Student: Which surface does this nanobody cover on its target, lipoprotein YbaY from Saezia sanguinis?

The target sequence: MMKKLLGLFFVALFMSACGTMSQNSTLSGEVYYNDRSALPMGATLTVTLMDESDNRDVSTALSHASYEIKHQVPLPFVLSYDSTKLRAGNTYVLDAKIEYQGKLLYATRERAKVNLDGGSKTGIRVEVVKVY

The starting nanobody: DVQLVESGGGSVQAGGSLRLSCAASGRTDNIETMAWFRQAPGKEREFVVAIRLVFGTTSYADSVKGRFTISVDNAKDTVYLQMNSLKPEDTAVYYCAALDWRSLGGGNYDYWGLGTQVTVSS

A model of the two together, with the target as the first chain:
């Protein structure tokens, strides 16, 4: 009786721990711009997933990724984020920027809203525009 | 480094107007966003308004929408806050803040002014 109870308790604890630890999610898509300029090789793309709802003052990053640019637009990205940090009713956005040698070349004018609760997490398109 | 100096604070009757200025100096060429915050006595500092300098994109706290307007000079090193239809609850020290584009997503502004007092009498 005690050995069977201990085995069930371990299984329940393990399954509870597994449930609470399965929290990393991915978000993927492409960054693009509409003008015909080529990017200099060695530029850096940075994509940031941010929470804009908390106090609407300074967005707090949930995740970011940086890529040395080796191809022209569209530029693929993949972000991993901790889904346990999501708050119901909050607004999540993607910011993207392209810099070269310490100068900002492209940035998002309108940060892309993303639905992290049941929405599509692949094929996301993020527009950036020239800032120079 | 960037230095921020606020000016234009003062006392006004409810329904009145004030215009705040924030002058940025130093290495201002990497500033992505300038913002106004305020802190009333005994309260937490709260967001008022921000402007992304390159795009002119603005974001306002709900409590000030329609009454406050942020603008920036052509050189993009001075921001203004036009405050209209002022209420006693707008009484606070107003702080200017600036964010470097490299710090975006960090949850904090990089540079802060010392603040200017705004007092609204009923």
């Amino acid at each position: 009786m005690m050995k069977k109870l201990l085995g069930l308790f371990f299984v329940a604890l393990f399954m509870s721990a597994c449930g609470t630890m399965s929290q990393n999610s991915t978000l993927s898509g492409e960054v693009y711009y509409n003008d015909r300029s080529a990017l200099p090789m060695g530029a850096t793309l940075t994509v940031t997933l941010m929470d804009e709802s908390d106090n609407r003052d300074v967005s707090t990053a949930l995740s970011h990724a940086s890529y040395e640019i080796k191809h022209q637009v569209p530029l693929p990205f993949v972000l991993s984020y901790d889904s346990t940090k999501l708050r119901a009713g909050n607004t999540y956005v993607l910011d993207a920027k392209i810099e070269y040698q310490g100068k900002l070349l492209y940035a998002t004018r309108e940060r892309a809203k993303v639905n992290l609760d049941g929405g599509s997490k692949t094929g996301i398109r993020v527009e950036v525009v020239k800032v120079y | 480094d960037v230095q921020l100096v606020e000016s234009g604070g003062g006392s006004v009757q409810a329904g009145g107007s004030l215009r705040l200025s924030c002058a940025a100096s130093g290495r201002t060429d990497n500033i992505e966003t300038m913002a106004w915050f305020r802190q009333a006595p005994g309260k937490e500092r709260e967001f008022v308004v921000a402007i992304r300098l390159v795009f002119g994109t603005t974001s306002y706290a709900d409590s000030v929408k329609g009454r406050f307007t942020i603008s920036v000079d052509n050189a993009k090193d001075t921001v203004y806050l036009q405050m209209n239809s002022l209420k006693p609850e707008d009484t606070a020290v107003y702080y200017c803040a600036a964010l470097d584009w490299r710090s975006l997503g960090g949850g904090n502004y990089d540079y802060w002014g010392l603040g200017t007092q705004v007092t609204v009498s009923s």

Tutor: It covers several strands and their adjoining loops, including target Arg56 to Ala61 and Ala107 to Arg111. Both the structures and the verdicts on binding are computed, not measured. Nanobody numbering is sequential. Swaps are always in the binder, each made on the incumbent, the best design so far.

Student: What happens in the round that takes CDR3 glycine 106 to serine?

Tutor: Gly106 grazes target Ser59. The swap is predicted to strengthen binding and joins the incumbent. Serine only grazes it too, so contacts leave the gain unexplained.

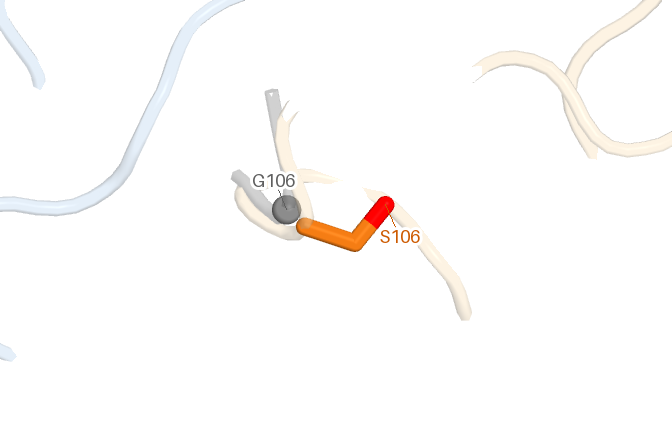
Glycine 106 to serine, with old side chains gray, new ones orange and target residues blue, though none is near enough to draw here. Each close-up shows one of several predicted models, with close polar atoms joined by dashes; the text counts only contacts that most of the models share.

Student: And tryptophan 101 to phenylalanine with leucine 104 to glycine, in CDR3?

Tutor: Trp101 rests against target Lys97, Glu99 and Leu104; binder Leu104 against target Met50, Asp95 and Arg111. Predicted affinity is much lower. Phe101 keeps those neighbors, but the pose shifts and Gly104 offers only a backbone hydrogen bond to target His64. Lost nonpolar bulk may be responsible.

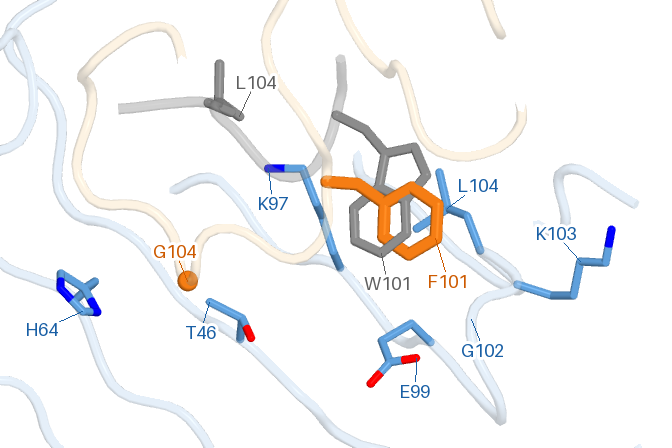
Phe101 and Gly104 with target His64, Lys97, Glu99 and Leu104.

Student: What about CDR2 phenylalanine 55 to tyrosine with leucine 99 to glutamate?

Tutor: Phe55 lies across target Ala107, Thr108, Arg109, Val129 and Val131, while Leu99 touches target Val58. The pair is predicted to weaken binding greatly. Tyr55 adds hydrogen bonds to the target backbone but leaves Val131, and Glu99 finds no stable partner. Either could be costly.

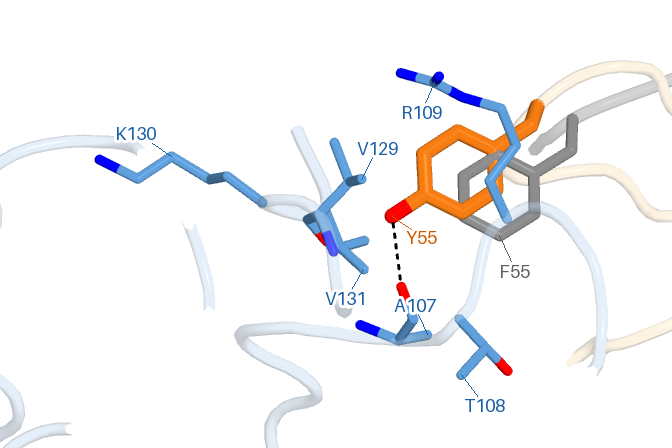
Tyr55 beside target Ala107, Arg109 and Val129.

Student: Leucine 104 to glutamine with glycine 105 to leucine?

Tutor: Leu104 has the packing described earlier, and Gly105 forms a backbone hydrogen bond with target Ala61. Predicted affinity falls. Gln104 hydrogen-bonds to target Asp95 and Lys97, and Leu105 meets target Thr48 and His64, perhaps too little to repay the lost Ala61 bond.

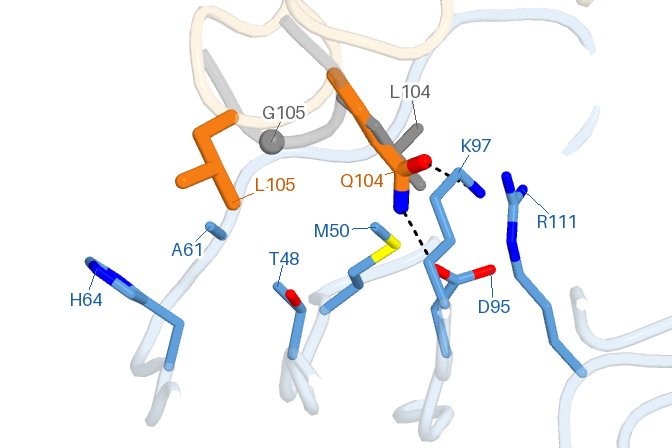
Gln104 and Leu105 among target Thr48, His64, Asp95 and Lys97.

Student: Suppose we take phenylalanine 55 to leucine and leucine 99 to phenylalanine?

Tutor: These cover the target's Ala107 patch and Val58, respectively. The round is predicted to impair binding severely. Leu55 reaches only target Arg109 and Val131, and Phe99 has no lasting contact, so reduced packing at either site may explain it.

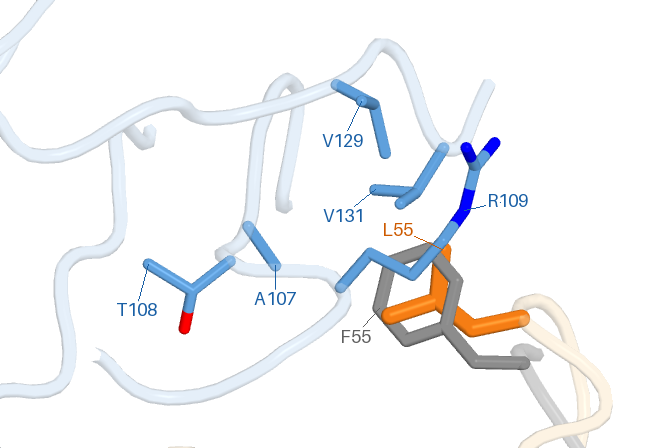
Leu55 near target Arg109 and Val131.

Student: And glycine 105 to aspartate alone?

Tutor: Gly105 still holds its backbone bond to target Ala61. This swap is predicted to weaken binding. Asp105 leans on target Thr60 instead, the pose moves, and binder Glu32 loses its salt bridge to target Arg111. Aspartate probably fits this spot poorly.

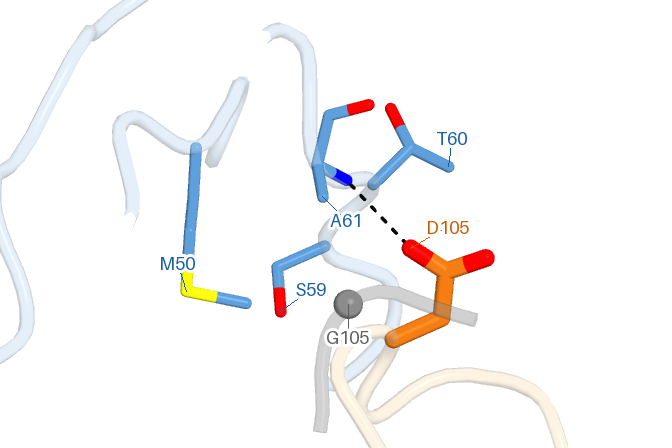
Asp105 beside target Thr60 and Ala61.

Student: How about CDR2 threonine 57 to aspartate with CDR3 glycine 107 to serine?

Tutor: Thr57 brushes target Arg109, and Gly107 skims target Asp57 through Thr60. Predicted affinity is higher, and both swaps are kept. In a shifted pose, binder Asp57 forms a salt bridge with target Arg56, and Ser107 pairs backbone to backbone with target Ser59. Both plausibly anchor that loop, though their shares are unknown.

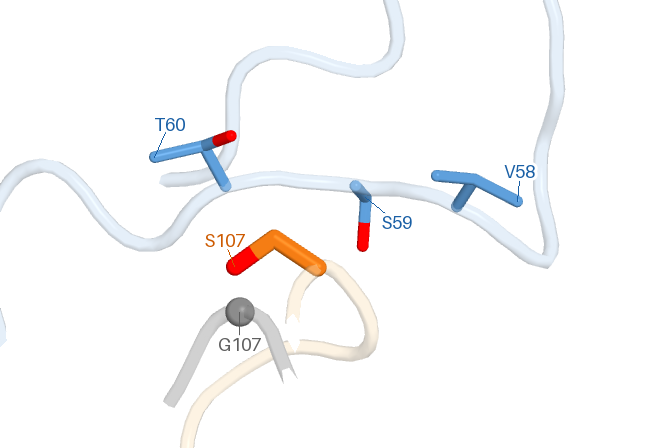
Ser107 alongside target Val58, Ser59 and Thr60.

Student: Phenylalanine 55 to alanine with serine 59 to aspartate, in CDR2?

Tutor: Phe55 covers its usual patch, and binder Ser59 hydrogen-bonds to target Asp57. Predicted affinity drops sharply, and no reliable complex emerges. Losing the ring or placing two acids together could each be to blame.

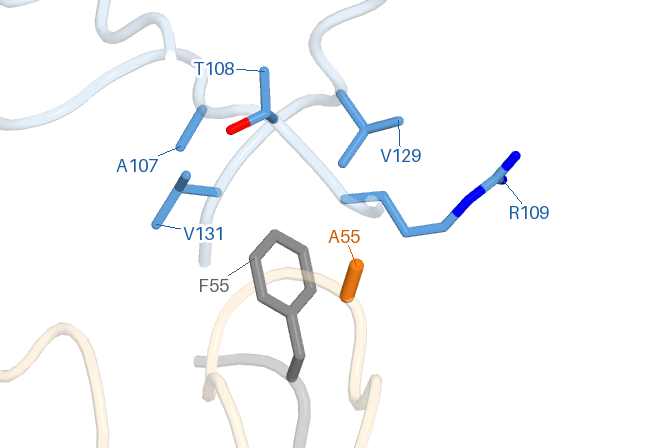
Ala55 with target Ala107, Arg109 and Val129.

Student: Phenylalanine 55 to isoleucine with CDR3 tyrosine 109 to phenylalanine?

Tutor: Besides Phe55's packing, this involves Tyr109's hydrogen bond to the backbone of target Asp57. The pair is predicted to impair binding greatly. The pose is too uncertain to read, though isoleucine lacks the flat ring and phenylalanine lacks the hydroxyl.

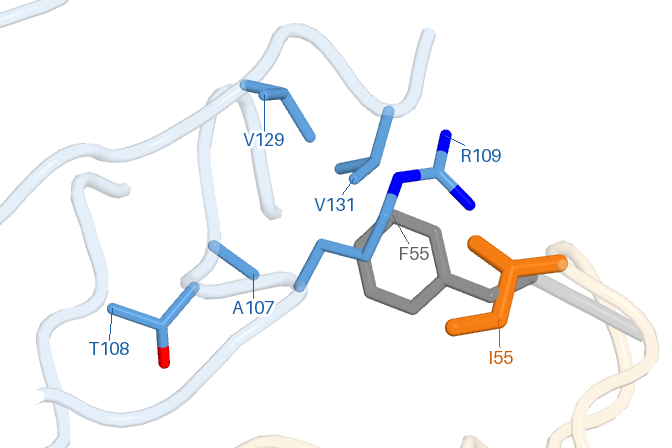
Ile55 overlaid on the incumbent's pose, near target Ala107 and Val129.

Student: And phenylalanine 55 to isoleucine with CDR3 arginine 102 to lysine?

Tutor: Arg102, unlike Phe55, has no consistent target partner. Predicted affinity is far lower, again without a trustworthy pose. Since the lysine swap is conservative, suspicion falls on isoleucine, though it is never tested alone.

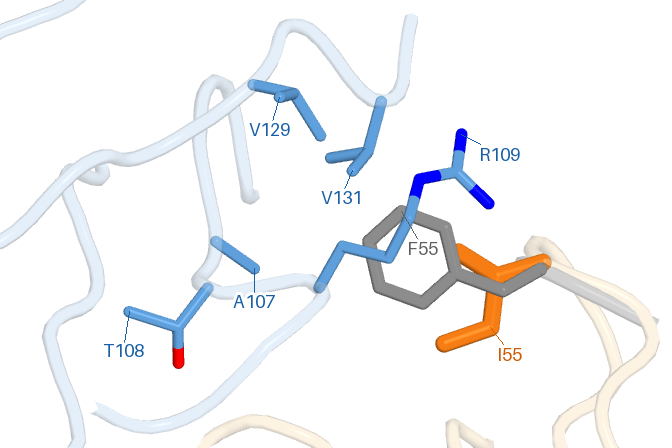
Ile55 placed in the incumbent's pose, beside target Thr108 and Arg109.

Student: What does aspartate 57 to leucine do?

Tutor: Binder Asp57 pairs with target Arg56. Replacing it is predicted to weaken binding. Leucine settles against target Arg109 but cannot form a salt bridge, suggesting that the charge pairing helps.

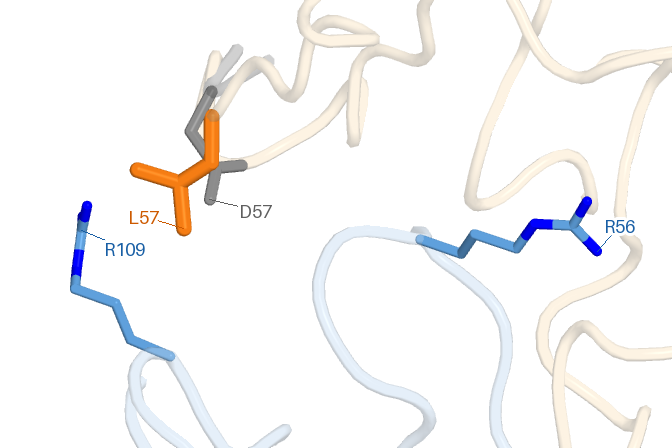
Leu57 with target Arg56 and Arg109.

Student: Phenylalanine 55 to glycine, by itself?

Tutor: The ring still spans target Ala107 to Arg109 and the two valines. Removing it is predicted to weaken binding drastically. Gly55 hardly reaches Arg109, the pose changes, and the bridge to target Arg56 breaks. This isolates position 55, whose ring apparently steadies the wider interface.

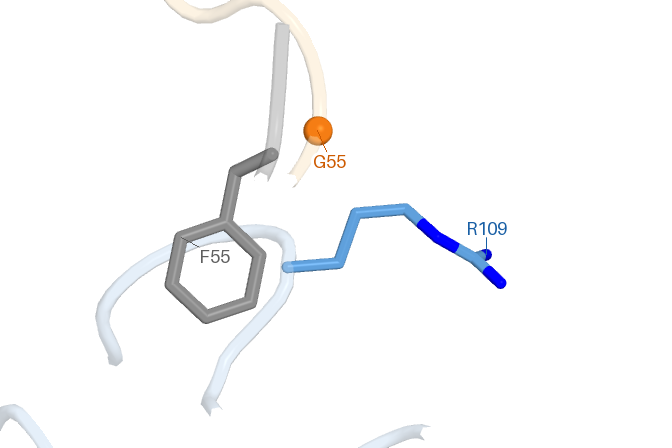
Gly55 near target Arg109, with the earlier binder overlaid on the variant's pose.

Student: CDR1 glutamate 32 to tyrosine with glycine 105 to glutamate?

Tutor: Glu32 now forms a salt bridge with target Lys97, and Gly105 only brushes target Met50, Ser59 and Ala61. The pair is predicted to improve binding and enters the incumbent. Tyr32 packs against target Lys97 and Leu104. Glu105 lies along target Thr60 and Ala61, hydrogen-bonding to the latter's backbone. Its extra length may suit the site better than aspartate, but the pose differs and tyrosine could supply the gain.

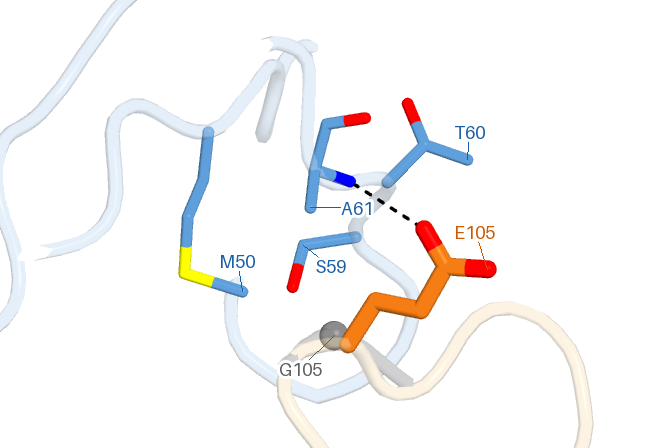
Glu105 beside target Thr60 and Ala61.

Student: Alanine 50 to lysine with phenylalanine 55 to aspartate, both in CDR2?

Tutor: Ala50 sits against target Asp57, and Phe55 against target Ala107 to Arg109 and Val129. Predicted affinity plunges. Lys50 hydrogen-bonds to target Arg56's backbone, but Asp55 touches only Arg109, and framework packing on target Val58 disappears. A small acid seems a poor substitute for the ring, and lysine may add crowding.

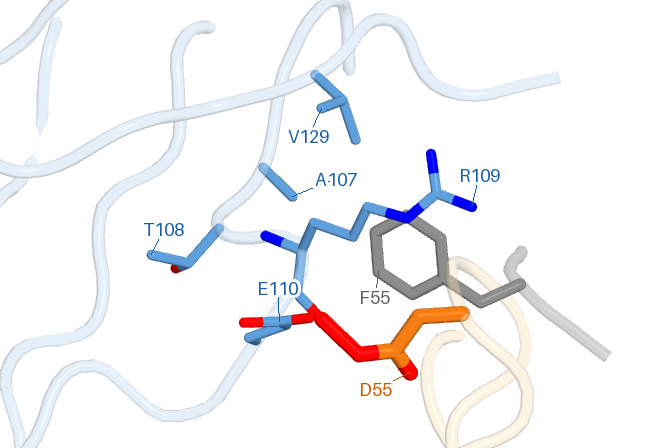
Asp55 near target Arg109 and Glu110.

Student: CDR2 threonine 58 to phenylalanine with serine 106 to lysine?

Tutor: Thr58 grazes target Arg56, while Ser106 now hydrogen-bonds along target Asp57, Val58 and Ser59. Predicted affinity is essentially unchanged, so the incumbent stays. Phe58 also just grazes Arg56, and Lys106 gives up those bonds, merely brushing target Ala61. The contacts do not explain why this costs so little.

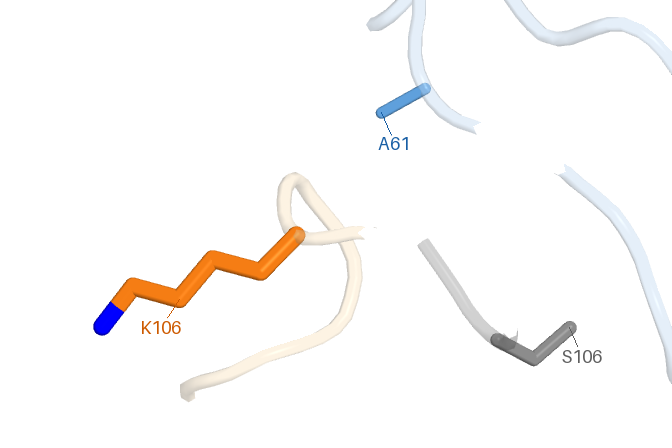
Lys106 near target Ala61, with the earlier binder overlaid on the variant's pose.

Student: Aspartate 57 to glutamate with threonine 58 to valine?

Tutor: Binder Asp57 bridges to target Arg56, which Thr58 touches lightly. These swaps are predicted to impair binding heavily. Glu57 loses the bridge and sits near target Glu110, a like charge, while binder Val58 makes no stable contact. The longer acid probably misplaces its charge, though valine may contribute.

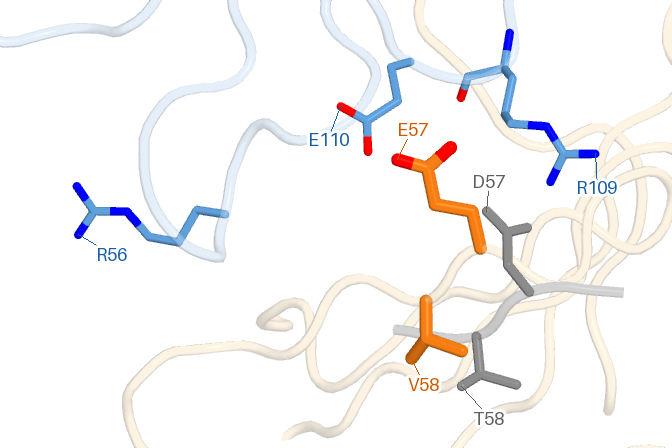
Glu57 and Val58 with target Arg56, Arg109 and Glu110.

Student: Which design is best overall?

Tutor: The incumbent carrying Tyr32, Asp57, Glu105, Ser106 and Ser107. Its modelled interface is confident, and its predicted affinity is far higher than the start's.

Its sequence: DVQLVESGGGSVQAGGSLRLSCAASGRTDNIYTMAWFRQAPGKEREFVVAIRLVFGDTSYADSVKGRFTISVDNAKDTVYLQMNSLKPEDTAVYYCAALDWRSLESSNYDYWGLGTQVTVSS

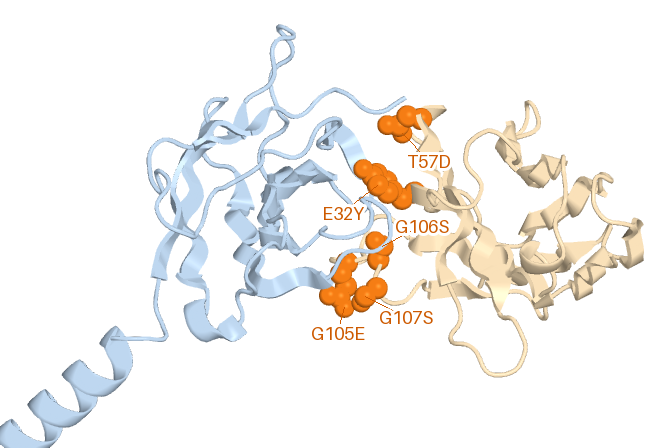
The final complex, with the target pale blue, the binder pale orange and changed side chains as orange spheres.

Student: So what does this target want from a binder?

Tutor: The predictions favor phenylalanine at binder position 55, spread over target Ala107 to Arg109 and Val129. Every design replacing it fares far worse, though only glycine is tested alone. They also favor a short acid at binder position 57, facing target Arg56.

With less certainty, they favor Tyr32 and Trp101 against target Lys97 and Leu104, leucine at binder position 104, and hydrogen bonds from Glu105 and Ser107 to the target's backbone at Ala61 and Ser59. Binder Ser106 is predicted to help early but later appears replaceable.

They argue against losing the ring at 55, against leucine or probably glutamate at 57, and against aspartate at 105, at least in the earlier pose. New hydrogen bonds alone do not guarantee higher predicted affinity, especially when packing is lost.